Biochemist: The target is a carboxypeptidase-like regulatory domain-containing protein from Flavobacterium: MKQLLYISFFLFSILSFGQNIKTKTIKVFVFGSVSYIKTQIPVFEADILIYTDGRVRETKTDKDGKFQIEVKEGDELIFSVLGYDEQKILITDKNCYKIFLWSKDFDVWESRKTFKKNRRYYRKLEKEILKKEKKGIYDCFD

The starting binder is a nanobody: QVQLQESGGGLVQPGGSLRLSCAASGTTVSRNTMGWYRQAPGKERELVASITPQGLKGYAESVEGRFTISRDNVKNTLYLQMNSLKPEDTAMYYCRDIPYDSWGQGTQVTVSS

This is the structural model for those sequences.
Amino acid sequence: MKQLLYISFFLFSILSFGQNIKTKTIKVFVFGSVSYIKTQIPVFEADILIYTDGRVRETKTDKDGKFQIEVKEGDELIFSVLGYDEQKILITDKNCYKIFLWSKDFDVWESRKTFKKNRRYYRKLEKEILKKEKKGIYDCFD
Amino acid sequence: QVQLQESGGGLVQPGGSLRLSCAASGTTVSRNTMGWYRQAPGKERELVASITPQGLKGYAESVEGRFTISRDNVKNTLYLQMNSLKPEDTAMYYCRDIPYDSWGQGTQVTVSS
């Protein structure tokens, strides 16, 4: 009984090690909070640092807040984006991920006119994002 | 207004070591994500190492285990300790204040083979 369990554990370790060496390309959609609206919207054309087990890579989101990167199942990714709190995800058998970043708290003097202008801009952008979402632009399922 | 000045480059034999320094003014190295980049002739500039304000460090795969990023908050200086240098590490090395996209002028590292 103990000898069979010992052999089974050893074989499991060998098989698991072999399965974990393969890389894959994943798609990641990046959304962030904005003070003027409740909906988190895509983080467009932004530099992103990605930390994985002591490694760092730099990439950039596209016009839809999306990027691709090579990873392995079991990787833990930490995302660092200017103005947002860091976020961690675990890479599973999925090949598409959505991450939702929260903006850092920030006290800035803003005139009433500037606030209204920015809110108008972001509400208009929010409507456009919801329209694209309805069209499936941000879907992880094809 | 952000100024970054790299130093510590030079000529070294394979297996040797160098320490690069980046003296900063108009920014605080402990408050921004800071990075070291390099550019070899005919190649694109690549990220080598970075450190976040929280002290999370990361390295490019090609230098992991050989290079160490650090900072001295009193001197407002970023460092790159480079050990076990290879000819492939030959490049111009740049310090970057990543949030402000500010770069130094660079320091040359040459590893003779």
């Amino acid at each position: 009984m103990k000898q069979l369990l010992y052999i089974s554990f050893f074989l499991f370790s060998i098989l698991s090690f072999g399965q974990n060496i393969k890389t894959k390309t994943i798609k990641v959609f990046v959304f962030g909070s904005v003070s003027y609206i409740k909906t988190q919207i895509p983080v467009f054309e932004a530099d992103i640092l990605i930390y994985t087990d002591g490694r760092v890579r730099e990439t950039k989101t596209d016009k839809d807040g999306k990027f691709q990167i090579e990873v392995k199942e079991g990787d833990e990714l930490i995302f660092s984006v200017l103005g947002y709190d860091e976020q961690k995800i675990l890479i599973t058998d999925k090949n598409c991920y959505k991450i939702f970043l929260w903006s850092k708290d920030f006290d800035v003097w803003e005139s009433r006119k500037t606030f209204k202008k920015n809110r108008r801009y972001y509400r208009k952008l929010e409507k456009e994002i919801l329209k694209k979402e309805k069209k499936g632009i941000y879907d992880c399922f094809d | 207004q952000v100024q970054l000045q790299e130093s510590g480059g030079g000529l070294v034999q394979p297996g040797g070591s160098l320490r690069l320094s980046c003296a900063a003014s108009g920014t605080t190295v402990s408050r921004n994500t800071m990075g070291w980049y390099r550019q070899a002739p005919g190649k694109e500039r690549e990220l080598v190492a970075s450190i976040t304000p929280q002290g999370l460090k990361g390295y490019a795969e090609s230098v992991e285990g050989r290079f160490t990023i650090s900072r001295d908050n009193v001197k407002n200086t970023l460092y790159l300790q480079m050990n076990s240098l290879k000819p492939e590490d030959t490049a111009m090395y740049y310090c970057r204040d990543i949030p402000y996209d500010s770069w130094g002028q660079g320091t040359q590292v040459t590893v003779s083979s």

Where do they meet?

Structural biologist: On target strand residues D47, L49, Y51, R55 to E58, I78 and S80, and loop residues G54, L82 and E86. The nanobody, numbered sequentially rather than by an antibody scheme, uses CDR2, CDR3 and its framework. All structures and binding outcomes here are predicted, not measured. Each variant is compared with the template, the best design so far.

Biochemist: Evaluate I to W at binder position 98: better, worse or equivalent?

Structural biologist: A better binder, as predicted. In CDR3, isoleucine rests against target L49, while tryptophan also reaches D47 and V81. The broader ring probably buries more surface. This becomes the template.

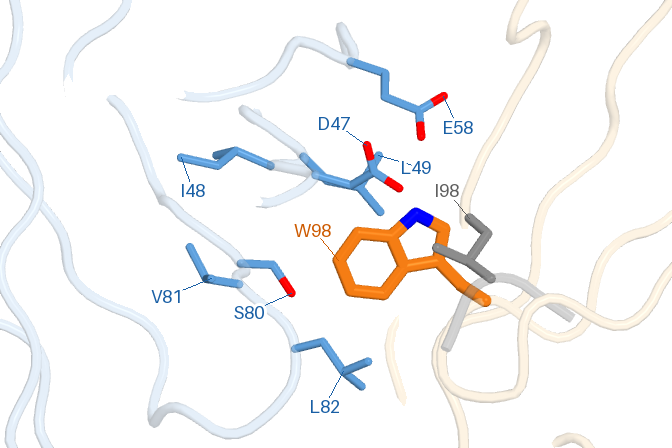
I to W at position 98 near target D47, L49 and V81, with the old side chain gray, the new one orange and target residues blue. These views use one predicted model apiece and draw its polar contacts as dashes; the text counts only contacts that most of the models share.

Biochemist: What is the expected affinity change for Y to D at position 59?

Structural biologist: An expected increase. This CDR2 residue keeps its backbone hydrogen bonds to target G54 and V56, and aspartate adds a salt bridge to R55. That charge pairing seems to outweigh binder E61 no longer packing against R55. D59 is carried forward.

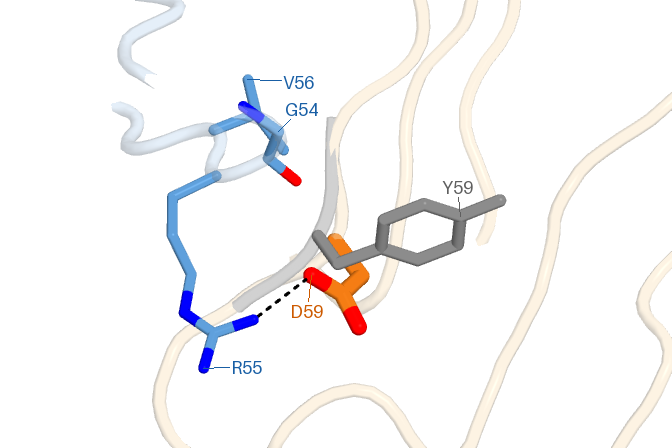
Y to D at position 59, with target G54, R55 and V56.

Biochemist: Does T to Q at position 52, with W to F at 98, strengthen, weaken or preserve binding?

Structural biologist: Strengthens it, by this estimate. In CDR2, threonine lies against target Y51 and E86; the longer glutamine gives up E86 but hydrogen-bonds to Y51 and S80. Tryptophan, by now spanning target D47 to L49 and S80 to L82, gives way to a ring touching just L49 and L82. Binder L47 also loses target R57. The hydrogen bonds may help, but neither mutation is tested alone. Both enter the template.

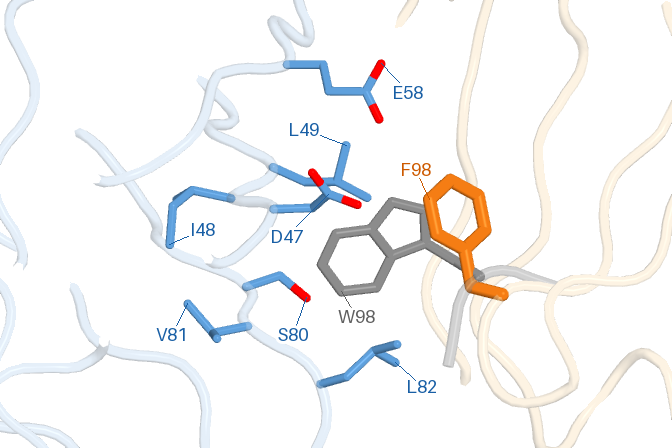
W to F at position 98, with target D47 to L49 and S80 to L82.

Biochemist: With L to K at position 56 and P to A at 99, is binding tightened or loosened?

Structural biologist: Greatly loosened, in the model. Lysine still meets target Y51 and I78, but brings a charge to a hydrophobic patch. Alanine largely loses proline's contact with target L82. Binder Q52 loses its hydrogen bond to Y51, though binder L47 regains target R57. Either mutation could be responsible, and neither is kept.

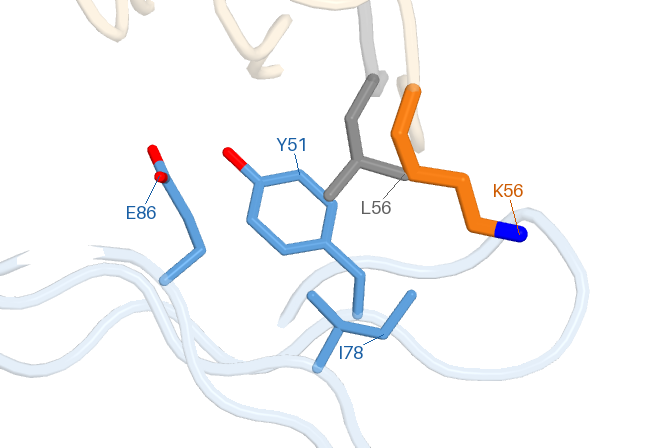
L to K at position 56, with target Y51, I78 and E86.

Biochemist: G to H at position 58: keep or toss?

Structural biologist: Toss; predicted binding is far worse. This CDR2 glycine only grazes target Y51 and G54 to V56, and with histidine no reliable complex emerges. I suspect there is no room for the ring.

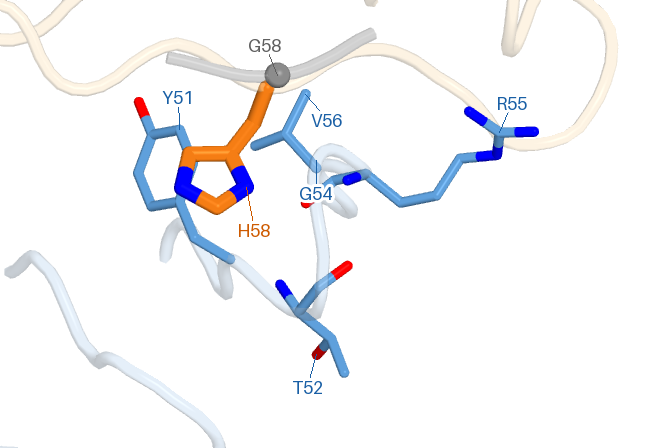
G to H at position 58, overlaid on the template's pose, near target Y51 and G54 to V56.

Biochemist: Is I to E at position 51 better, worse or equivalent?

Structural biologist: About equivalent, as computed. Either residue at this CDR2 position hardly meets target Y51, so the new charge apparently finds no partner. The template stands.

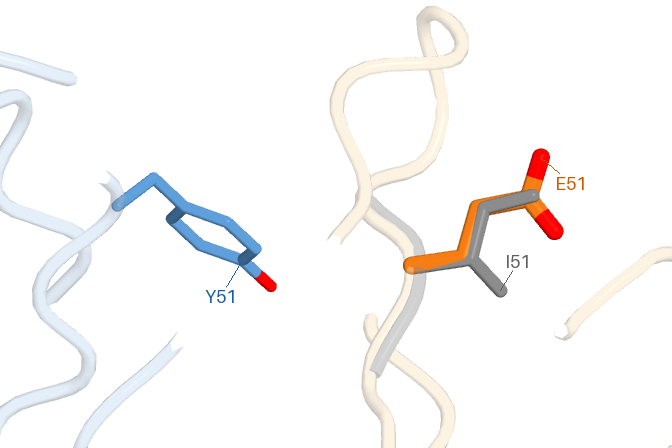
I to E at position 51, with target Y51.

Biochemist: What affinity change is expected for S to Y at position 50?

Structural biologist: A large predicted decrease, so serine stays. It hydrogen-bonds to target Y51 and nestles against V56. Tyrosine also has a hydroxyl, but on a long, rigid side chain that probably cannot fit, and the variant has no dependable pose.

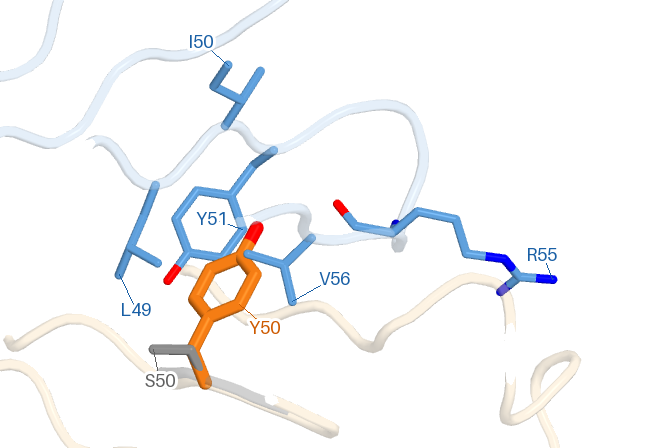
S to Y at position 50, overlaid on the template's pose, near target L49, Y51 and V56.

Biochemist: What is your best estimate for K to S at position 57?

Structural biologist: It preserves binding, by this estimate. Both side chains in this CDR2 spot merely brush target Y51 and G54. A salt bridge appears between binder E61 and target R55 without evident benefit, and the template is unchanged.

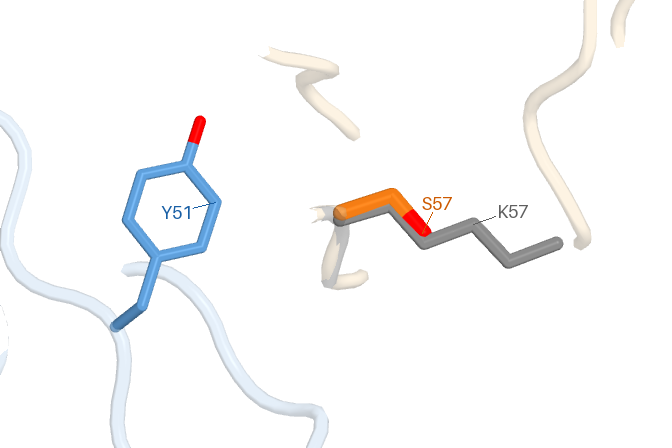
K to S at position 57, with target Y51.

Biochemist: Does F to H at position 98 tighten or loosen binding?

Structural biologist: Seemingly neither, in the prediction. The smaller, more polar ring keeps target L49 and lets go of L82, suggesting that this position's L82 contact is dispensable. F98 remains.

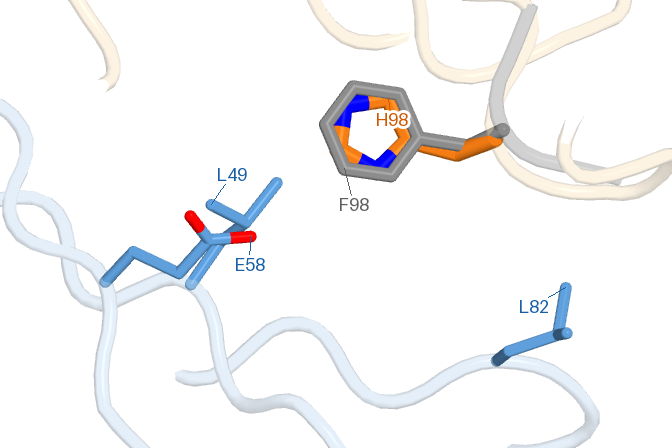
F to H at position 98, with target L49, E58 and L82.

Biochemist: Keep or toss G to N at position 58?

Structural biologist: Toss; modelled binding falls sharply, with no trustworthy pose. Asparagine is smaller than histidine, yet may still crowd target G54 to V56, which glycine just skims.

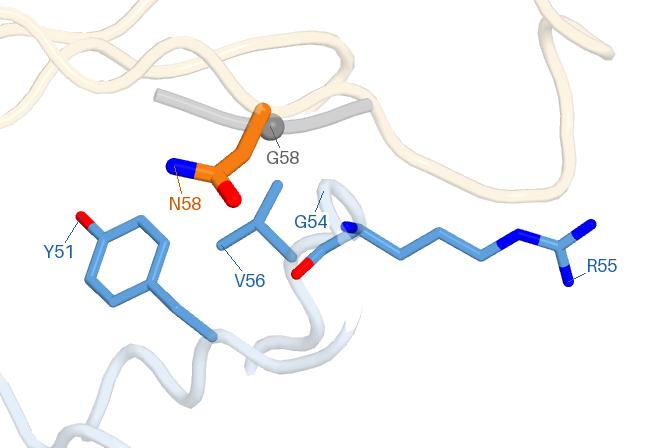
G to N at position 58, with target Y51 and G54 to V56.

Biochemist: Evaluate Q to T at position 54 together with G to Y at 58.

Structural biologist: A much worse binder, as predicted, and it cannot be placed with confidence. Binder Q54, in CDR2, has only a glancing contact with target E86. The other replacements of binder G58 make tyrosine the likelier cause, but threonine's effect is not isolated. Both are dropped.

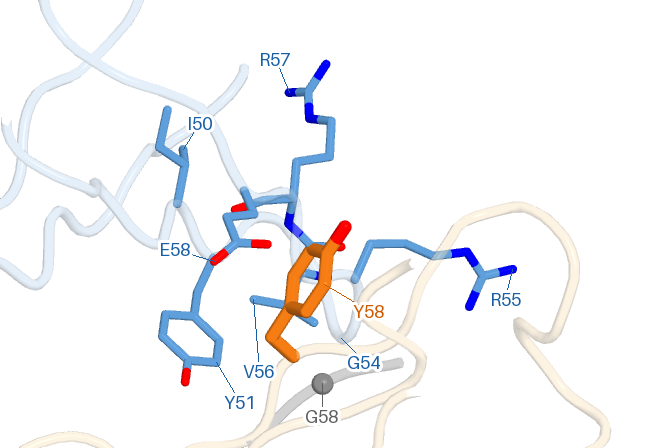
G to Y at position 58, overlaid on the template's pose, near target Y51 and G54 to E58.

Biochemist: What is the expected affinity change for L to F at position 56?

Structural biologist: An expected decrease. Leucine touches both target Y51 and I78, whereas phenylalanine keeps only I78, and binder L47 loses target E58. Shape seems to matter here as well as hydrophobicity. Leucine stays.

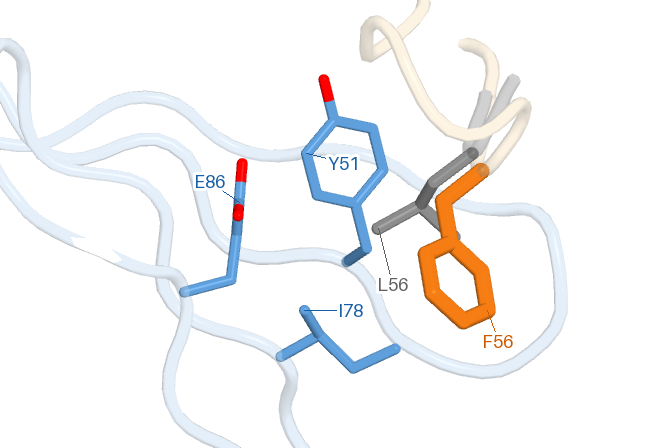
L to F at position 56, with target Y51, I78 and E86.

Biochemist: Would G to F at position 58 strengthen, weaken or preserve binding?

Structural biologist: It weakens it greatly, by this estimate, so glycine stays. Its light contact with target Y51 and G54 to V56 gives way to an uncertain pose. A nonpolar ring fares like the polar ones, which points to space rather than polarity.

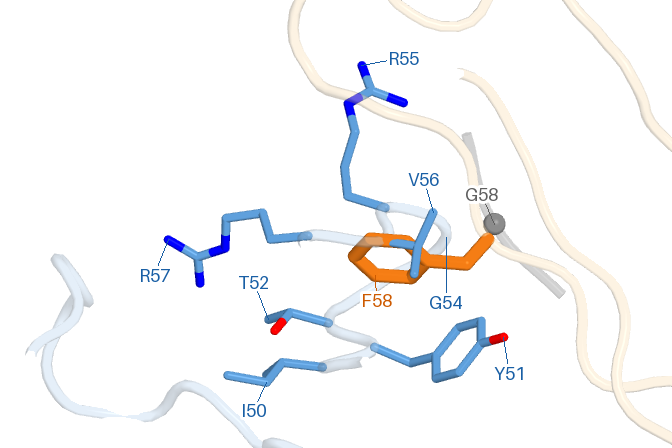
G to F at position 58, overlaid on the template's pose, near target Y51 and G54 to R57.

Biochemist: With K to R at position 57, is binding tighter or looser?

Structural biologist: Neither, by the look of the model. Arginine, like lysine, scarcely reaches target Y51 and G54. With serine also tolerated, charge and length seem unimportant here. The template holds.

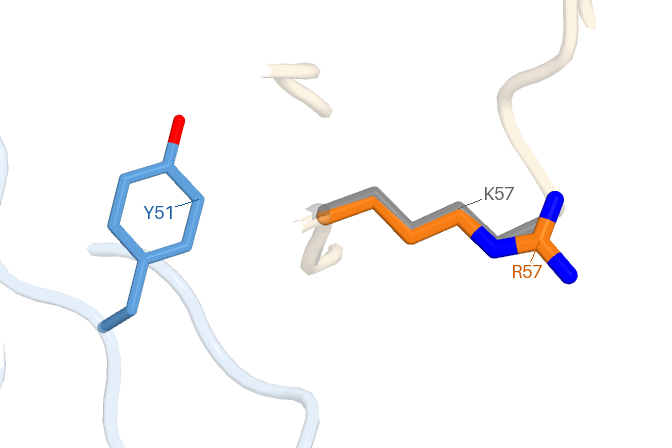
K to R at position 57, with target Y51.

Biochemist: D to Y at position 59: keep or toss?

Structural biologist: Toss; computed binding is far worse. Restoring tyrosine retains the backbone bonds to target G54 and V56 but removes this position's salt bridge to R55. Binder E61 and E64 now pack against R55, E64 with a salt bridge, yet evidently cannot compensate. Binder L47 also loses target E58, and binder S50 loses target V56.

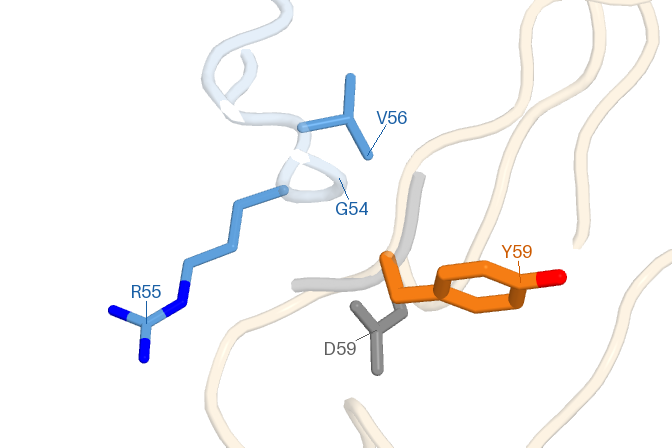
D to Y at position 59, with target G54, R55 and V56.

Biochemist: Is G to S at position 58 better, worse or equivalent?

Structural biologist: Far worse, as predicted, with no credible pose. Even serine is not accommodated where glycine skims target G54 to V56. Any side chain may obstruct the backbone pairing of neighbouring binder D59, or the chain may need a conformation that favors glycine.

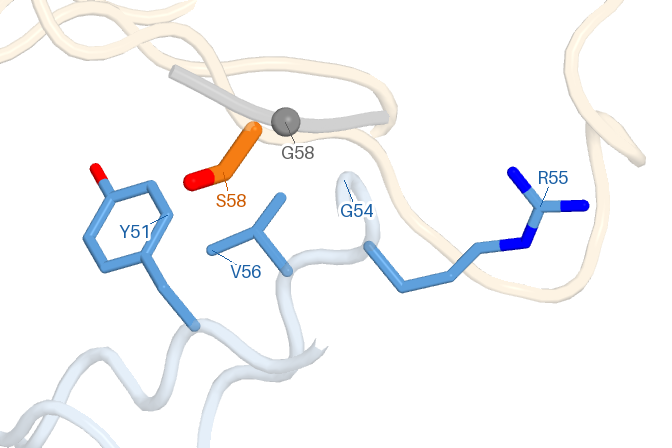
G to S at position 58, overlaid on the template's pose, near target Y51 and G54 to V56.

Biochemist: Which design is best overall?

Structural biologist: The template with T to Q at 52, Y to D at 59 and I to F at 98. It is predicted to bind far better than the start, with a confidently modelled interface: QVQLQESGGGLVQPGGSLRLSCAASGTTVSRNTMGWYRQAPGKERELVASIQPQGLKGDAESVEGRFTISRDNVKNTLYLQMNSLKPEDTAMYYCRDFPYDSWGQGTQVTVSS

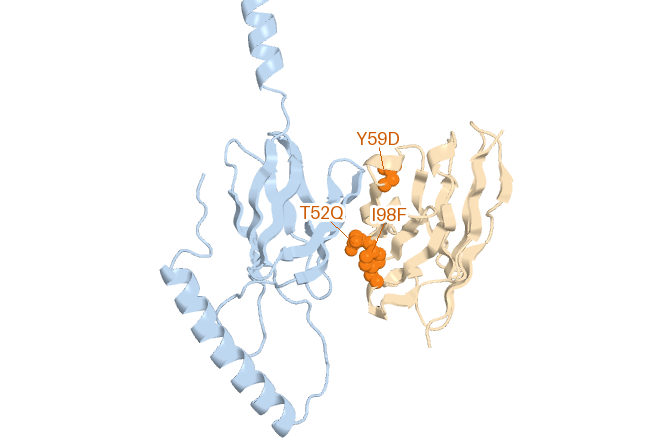
The final complex, target pale blue and binder pale orange, with side chains that differ from the start as orange spheres.

Biochemist: So what does this target want from a binder?

Structural biologist: The predictions favor a close-fitting CDR2: glycine at 58, and aspartate at 59, pairing its backbone with target G54 and V56 and its charge with R55. Around target Y51 they favor a small hydrogen-bonding serine at 50 and leucine at 56, which also reaches I78. Glutamine at 52 bonds to target Y51 and S80, though its own contribution is uncertain.

In CDR3, they favor a ring at 98 over target L49, with latitude in which ring. Binder P99 covers target L82, and binder Y37, L47 and R96 engage target E58, but none of these is tested alone. Binder positions 51 and 57 tolerate the changes tried. The predictions argue against replacing glycine at 58, tyrosine at 50 or 59, phenylalanine at 56, and lysine at 56 combined with alanine at 99.